# Fitting a minibinder to a GIY-YIG domain

How can a small protein cover a surface that mixes charged side chains with aromatic rings? Burying a charge costs hydration unless a partner compensates, while rings and aliphatic side chains need close, well-shaped contact. This site, on a GIY-YIG domain-containing protein from a viral metagenome, presents both problems to a 75-residue minibinder.

Target sequence: MVCSKCKQPGHNVTSCNMVSPMTEPTYVPPEKKENTYYCYFLGQHNNWNGQTYNGYTTNLKRRLRQHNGEIKGGAWATTAKDNGSWSFIAVLTSSSWQSISRAMACEWNCRYPTRKKPRPKIYAGSEGRINSLSEIFTHIKDDVRLYIHPEFYDQSVNLNLPSHVTLCTNLDELSNK

Starting binder: MSLVDFLKEYGDQFDDDEIEEMYDSAVFVQEEIFEGRDGNSDSRRVRRYAKAKWGKKLEKLGYRFDENFNLVRIQ

Structure prediction before any mutation:
Amino acid sequence: MVCSKCKQPGHNVTSCNMVSPMTEPTYVPPEKKENTYYCYFLGQHNNWNGQTYNGYTTNLKRRLRQHNGEIKGGAWATTAKDNGSWSFIAVLTSSSWQSISRAMACEWNCRYPTRKKPRPKIYAGSEGRINSLSEIFTHIKDDVRLYIHPEFYDQSVNLNLPSHVTLCTNLDELSNK
Amino acid sequence: MSLVDFLKEYGDQFDDDEIEEMYDSAVFVQEEIFEGRDGNSDSRRVRRYAKAKWGKKLEKLGYRFDENFNLVRIQ
């Protein structure tokens, strides 16, 4: 009779004490827990001229699924009105965003490009939200990576982005994190 | 205290998706107040949902939401 776990004769699996003596714990300092903060813009891929949404997240993939009603936790403005059509049209991130309050302040400025309510109607819809980035970056001075949905990439060339903004085109790869 | 200030101090006691949901709920209600639409059924549903979901946890920390989604101390 051999132990089905360790394949040694003389005991069964319930009495096996084969703990590897070579599992001496190697102390590895805990890695710093770092969250990357994202400010994002949603448009509706079935109607780019329709309603948009701005938000903040630490996980783009989960958040998009929430907004599209695939999992719990979407926003009231997105899940109540048009499930299944939300797509990221732009995403901002910066390594200088070291606190949740900084990321939320930047999200507010994305929501209100002029830093005043209400948002001008010329900035409505997905095209309008992309166009608003020019004014947003007169206020957000952090070194920002800006990811643009392919539908709006040609439009983004006309934004006159300042030197602290790096334009990136791999939004799909980013949003799978 | 604003939700942003509250989360700066207490955010490590909430999951990331809770923080995001709380923030979106606060933004929704505060925008409805600014637009003069705060009597609608969606604003009432959001407040009821937030009280049901986070009310006990916030009370253990000594806080509750006011009508503007700010955090106020429980007396």
């Amino acid at each position: 009779m051999v132990c089905s776990k360790c394949k040694q004769p003389g005991h069964n699996v319930t009495s096996c004490n084969m703990v590897s003596p070579m599992t001496e714990p190697t102390y590895v300092p805990p890695e710093k827990k770092e969250n990357t903060y994202y400010c994002y813009f949603l448009g509706q891929h079935n109607n780019w001229n329709g309603q948009t949404y701005n938000g903040y997240t630490t996980n783009l993939k989960r958040r998009l699924r929430q907004h599209n009603g695939e999992i719990k936790g979407g926003a009231w403005a997105t899940t109540a009105k048009d499930n299944g059509s939300w797509s990221f049209i732009a995403v901002l991130t910066s390594s200088s965003w070291q606190s949740i309050s900084r990321a939320m302040a930047c999200e507010w400025n994305c929501r209100y490009p002029t830093r005043k309510k209400p948002r001008p109607k010329i900035y409505a819809g997905s095209e309008g939200r992309i166009n608003s980035l020019s004014e947003i970056f007169t206020h957000i001075k952090d070194d920002v990576r800006l990811y643009i949905h392919p539908e709006f990439y040609d439009q983004s060339v006309n934004l006159n982005l300042p030197s602290h903004v790096t334009l990136c085109t791999n939004l799909d790869e980013l949003s799978n994190k | 205290m604003s939700l942003v200030d509250f989360l700066k101090e207490y955010g490590d006691q909430f999951d990331d998706d809770e923080i995001e949901e709380m923030y979106d709920s606060a933004v929704f209600v505060q925008e409805e107040i600014f637009e003069g639409r705060d009597g609608n059924s969606d604003s009432r549903r959001v407040r009821r949902y937030a009280k049901a979901k986070w009310g006990k946890k916030l009370e253990k920390l000594g806080y509750r939401f006011d009508e503007n989604f700010n955090l106020v101390r429980i007396q």

All structures here are predictions, and effects on binding are computed from them, not measured. Each variant is compared with the parent sequence, meaning the best design so far.

## 1. D42R

D42R is predicted to be strongly beneficial. In binder helix 3, aspartate makes no lasting target contact, whereas arginine donates a hydrogen bond to the backbone of target W76. Its greater reach and ability to pair with a carbonyl plausibly explain the gain. Binder D17 also gains a hydrogen bond to target Q66. This variant becomes the parent sequence.

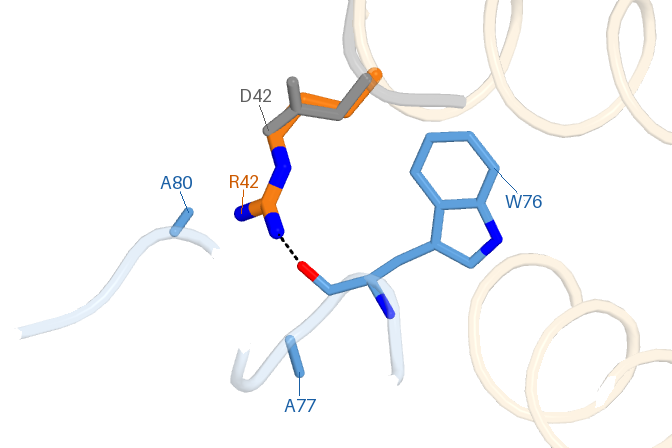
D42R near target W76, A77 and A80, with the old side chain gray, the new one orange and target residues blue. Only one of the repeated predictions is pictured each time, with dashes for its possible hydrogen bonds; only those that persist from model to model count as bonds in the text.

## 2. V27F/E31K/N40S/R45T

V27F/E31K/N40S/R45T is expected to hurt badly. No reliable complex emerges, so only the parent's contacts can guide us. In binder helix 2, V27 rests against target R111, while E31 forms a salt bridge with R111 and a hydrogen bond to target Y112. Added bulk and reversed charge could both disturb this patch. Binder N40, in a loop, has no steady contact, and R45 only grazes target W76. The parent stays.

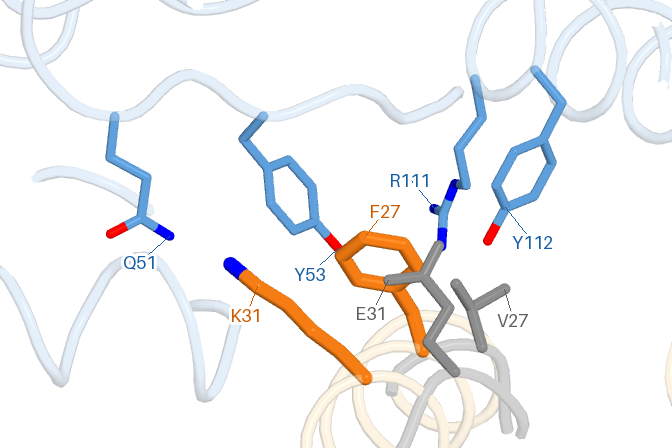
V27F and E31K with target Q51, Y53, R111 and Y112.

## 3. D16E/E20Y/R42N/R45A

With D16E/E20Y/R42N/R45A, predicted binding is sharply reduced, and the binder's placement becomes uncertain. In the parent, helix 2 residue D16 hydrogen-bonds to target T58. Nearby E20 bonds to target T57 and T58 and pairs with R62, a salt bridge tyrosine cannot make. The variant also removes the arginine that reaches the target W76 backbone and trims the marginal R45. Blame cannot be divided, and none of these changes is kept.

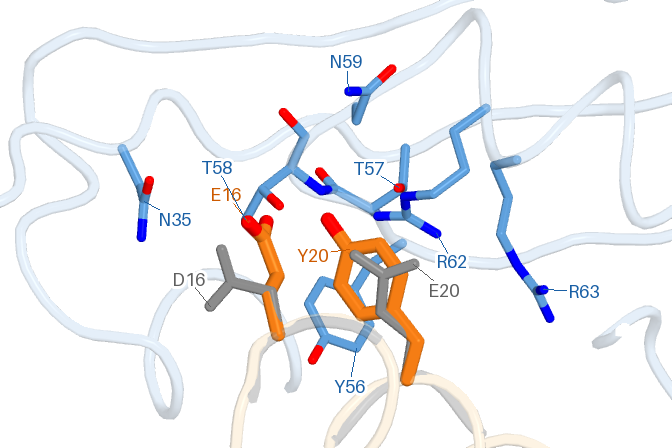
E20Y and D16E, laid onto the parent's pose, near target T57, T58, R62 and R63.

## 4. V4Y/F28K

V4Y/F28K is predicted to be very harmful. In the parent, V4 of helix 1 touches target S101 and M104, and F28 of helix 2 lies against target W76. Tyrosine may crowd the first patch, and lysine trades an aromatic partner for a charge at the second. Without a trustworthy model of this complex, both ideas remain conjecture. The parent is retained.

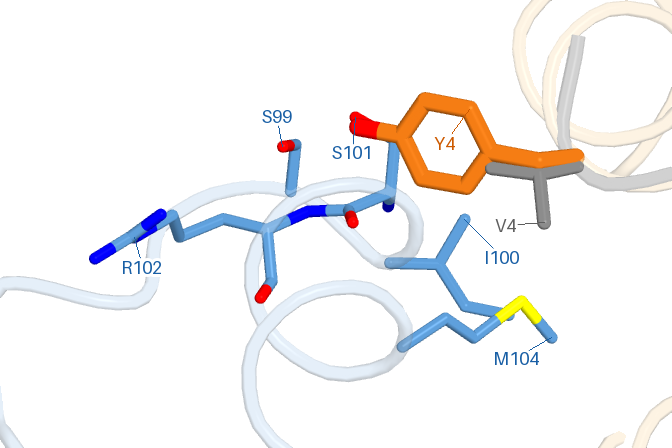
V4Y, laid onto the parent's pose, near target I100, S101 and M104.

## 5. Q30R/F34A

Q30R/F34A is predicted to be neutral. Position 30 in helix 2 has no steady contact with either side chain. Alanine at 34 gives up the ring's contacts with target K117 and P118, while binder E20 gains a salt bridge to target R63. The ring therefore seems dispensable, though compensation is possible. The parent stays.

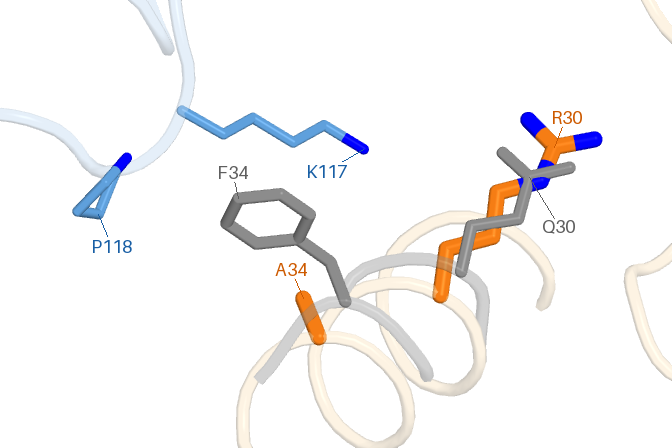
F34A and Q30R near target K117 and P118.

## 6. F34W

F34W is predicted to impair binding. Tryptophan still meets target K117 but loses P118. Farther along helix 2, binder D16 and E20 each lose some contact with target T58, although E20 gains a salt bridge to target R63. The larger ring may seat the helix less well, and it is not adopted.

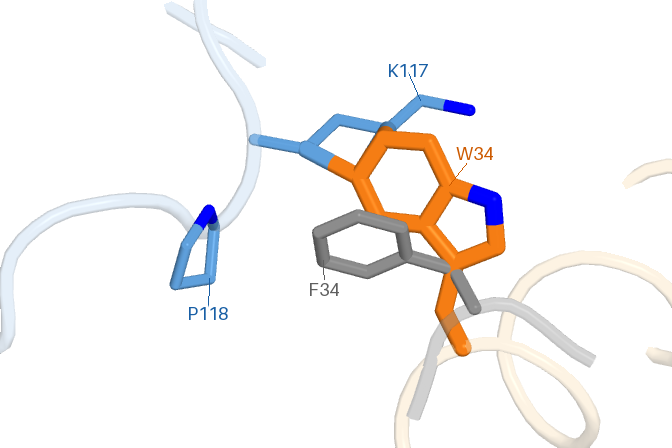
F34W beside target K117 and P118.

## 7. E20F

E20F is predicted to be severely deleterious. Binder E20's hydrogen bonds to target T57 and T58 and its salt bridge to R62 all vanish, leaving a ring that merely brushes target Y56. Binder D24 also loses its salt bridge to target R63, though it gains a bond to the W76 backbone. This single change suggests that hydrophobic bulk cannot replace the carboxylate's polar network. Glutamate stays.

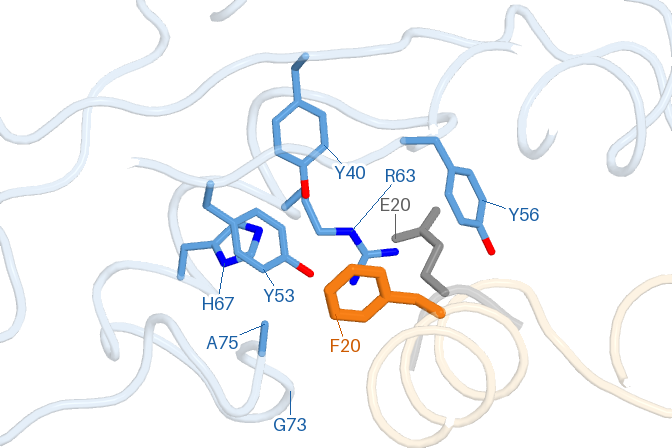
E20F with target Y53, Y56, R63 and neighbouring residues.

## 8. L7Y/K8P/E35Y/R42I

Predicted binding is greatly reduced by L7Y/K8P/E35Y/R42I. In helix 1, Y7 keeps leucine's contact with target M104 and adds I100, but P8 only skims target S101, which lysine touched. Binder Y35 makes faint new contacts with target P118 and R119. Binder I42 touches target W76 but cannot donate arginine's hydrogen bond. That loss and proline's tendency to break helices are both plausible causes. The parent stands.

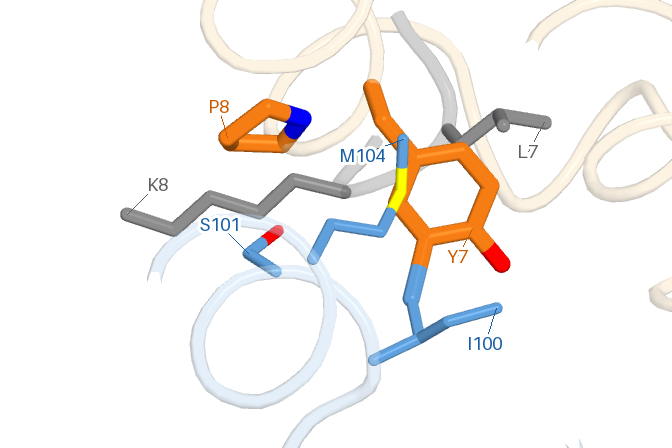
L7Y and K8P near target I100, S101 and M104.

## 9. I19W/E20Q/S25F/F34Y

I19W/E20Q/S25F/F34Y, all in helix 2, is predicted to impair binding severely, and no dependable bound arrangement is found. Glutamine removes the charge paired with target R62, and phenylalanine removes the serine hydroxyl bonded to target W76. Position 19 grows beside target I100, and position 34 beside K117 and P118. Losing the charge fits the E20F result but is not isolated here. Nothing carries forward.

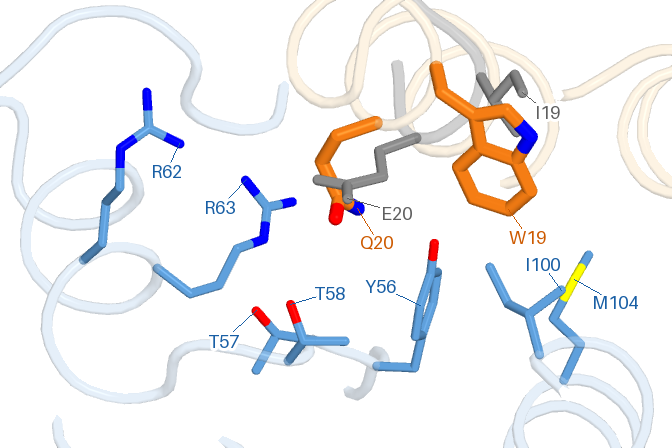
E20Q and I19W with target Y56, T57, R62, R63 and I100.

## 10. S25T/F34E

S25T/F34E is predicted to be helpful. Binder T25 preserves serine's hydrogen bond to target W76 and adds close contact, presumably through its methyl group. Binder E34 gives up target P118 but forms a salt bridge with K117. Meanwhile, binder V4 leaves target S101 and M104, and binder K8 reaches M104. Either change could supply the benefit, and both enter the parent sequence.

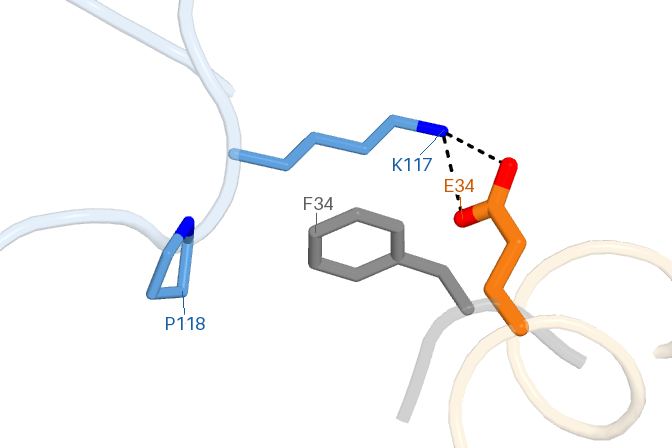
F34E beside target K117 and P118.

## 11. D16I/I19A/Y23H/F28Y

D16I/I19A/Y23H/F28Y is expected to help. Along binder helix 2, I16 trades a hydrogen bond to target T58 for contact with both T58 and I100. A19 replaces isoleucine's glancing contacts with a backbone hydrogen bond to target Y56. H23 loses target M104 but retains Y56 and the hydrogen bond to E107, while Y28 touches target A77 as well as W76.

The binder also shifts, bringing its D5 to target W108 and K117, and its K8 to W108. Smaller side chains at 19 and 23 may permit this, but no change can take sole credit. All four join the parent sequence.

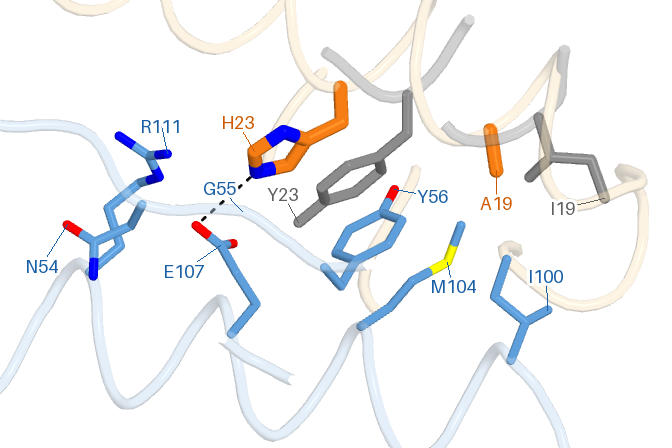
Y23H and I19A with target Y56, I100, M104 and E107.

## 12. Q13N/I16D

Q13N/I16D is predicted to be harmful. Position 13 in helix 1 holds no steady contact before or after. Aspartate at 16 loses target T58 and only grazes Y37, Y56 and I100. This looser fit may contribute, despite new backbone hydrogen bonds from the binder to target S101 and Y56. The parent stays.

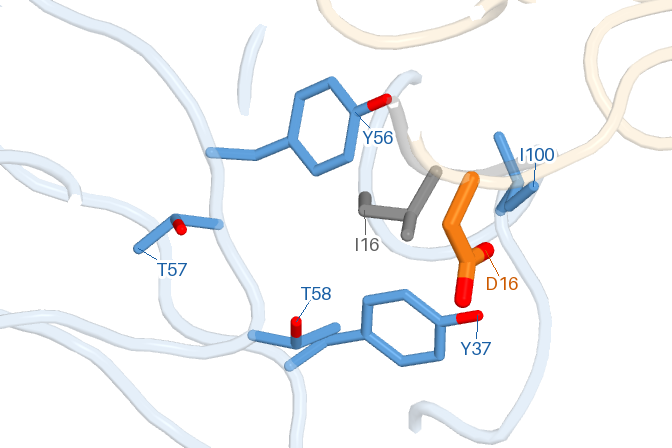
I16D near target Y37, Y56, T58 and I100.

## 13. D12Y

D12Y is expected to hurt considerably. In helix 1, aspartate sits against target S101, whereas tyrosine scarcely reaches I100. The binder moves, and its D5 and K8 lose target W108, with D5 also losing K117. The ring may fit poorly here, although contacts alone do not explain the size of the penalty. Aspartate is kept.

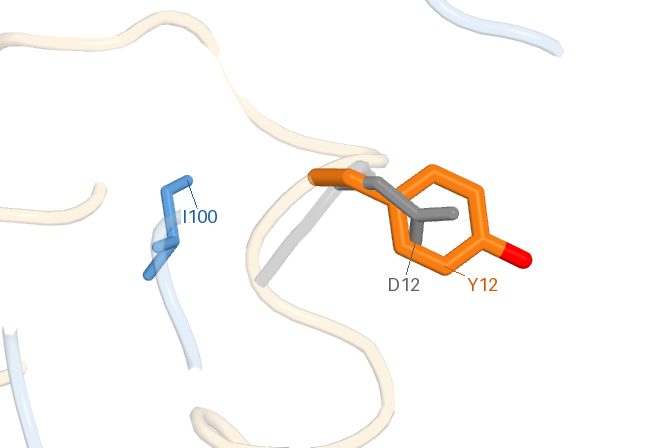
D12Y near target I100, with the old binder laid onto the new pose.

## 14. I16D/E20R/R42D/F69Y

I16D/E20R/R42D/F69Y is predicted to be highly deleterious. Binder R20 puts positive charge beside target R62 and R63, where glutamate made salt bridges, and a new bond to the target G73 backbone is unlikely to offset that repulsion. Binder D42 loses target W76, and D16 loses T58 and I100. Position 69, on a strand, stays out of contact. The changes at 20 and 42 are the likeliest causes, given their earlier single variants. The parent remains.

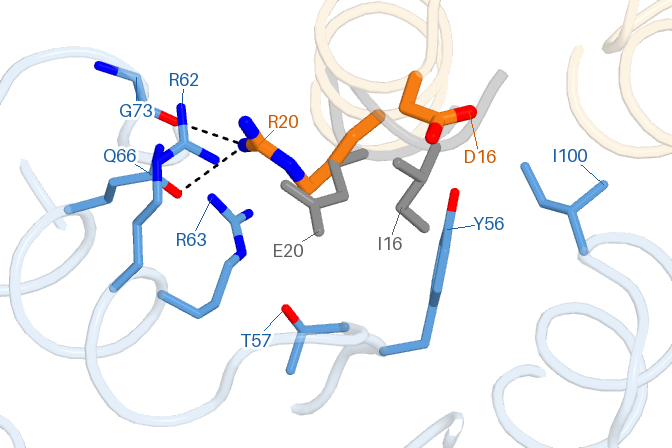
E20R and I16D with target R62, R63, G73 and I100.

## 15. I16D/R44I

With I16D/R44I, predicted binding is essentially unchanged. Position 44 in helix 3 makes no steady contact either way. The binder shifts, and its D16 hydrogen-bonds to target T58, unlike in variants 12 and 14. Binder D5 and K8 lose target W108, but K8 gains M104 and binder D17 gains R62. Aspartate at 16 thus seems tolerable when it finds a polar partner. The parent is retained.

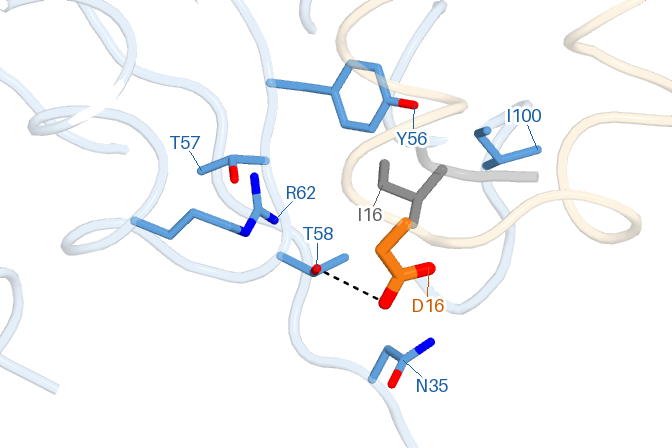
I16D near target T58, R62 and I100.

## What the target wants

The best design is variant 11, which carries D16I/I19A/Y23H/S25T/F28Y/F34E/D42R and is predicted to bind far better than the start.

Final binder: MSLVDFLKEYGDQFDIDEAEEMHDTAVYVQEEIEEGRDGNSRSRRVRRYAKAKWGKKLEKLGYRFDENFNLVRIQ

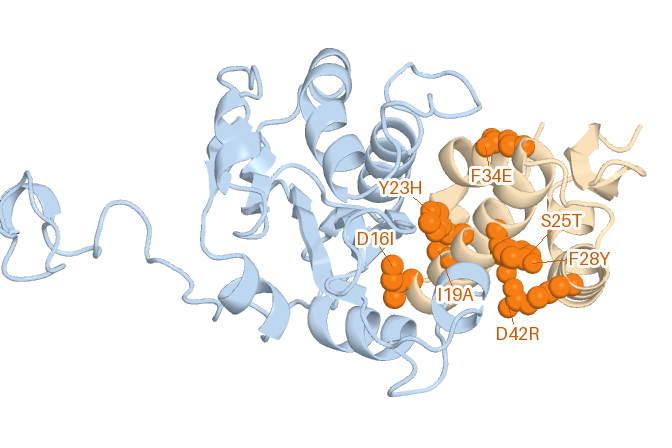
The final complex, with the target pale blue, the binder pale orange and side chains that differ from the start as orange spheres.

The predictions most clearly favor glutamate at binder position 20, facing target T57, R62 and R63, and arginine at 42, reaching the target W76 backbone. They also favor a design that surrounds W76 with a small hydroxyl side chain at 25, an aromatic ring at 28, and binder V46 and Y49, although these are not tested singly.

Other modelled contacts call for polar partners: binder D24 for target Y53 and R63, and binder H23 for target E107. Position 16 accepts isoleucine or a hydrogen-bonded aspartate. Position 34 appears not to need a ring, and its glutamate touches target P118 in the final model, without the earlier salt bridge.

The predictions argue against a ring or positive charge at binder position 20, tyrosine at 12, tryptophan at 34, and giving up the arginine at 42.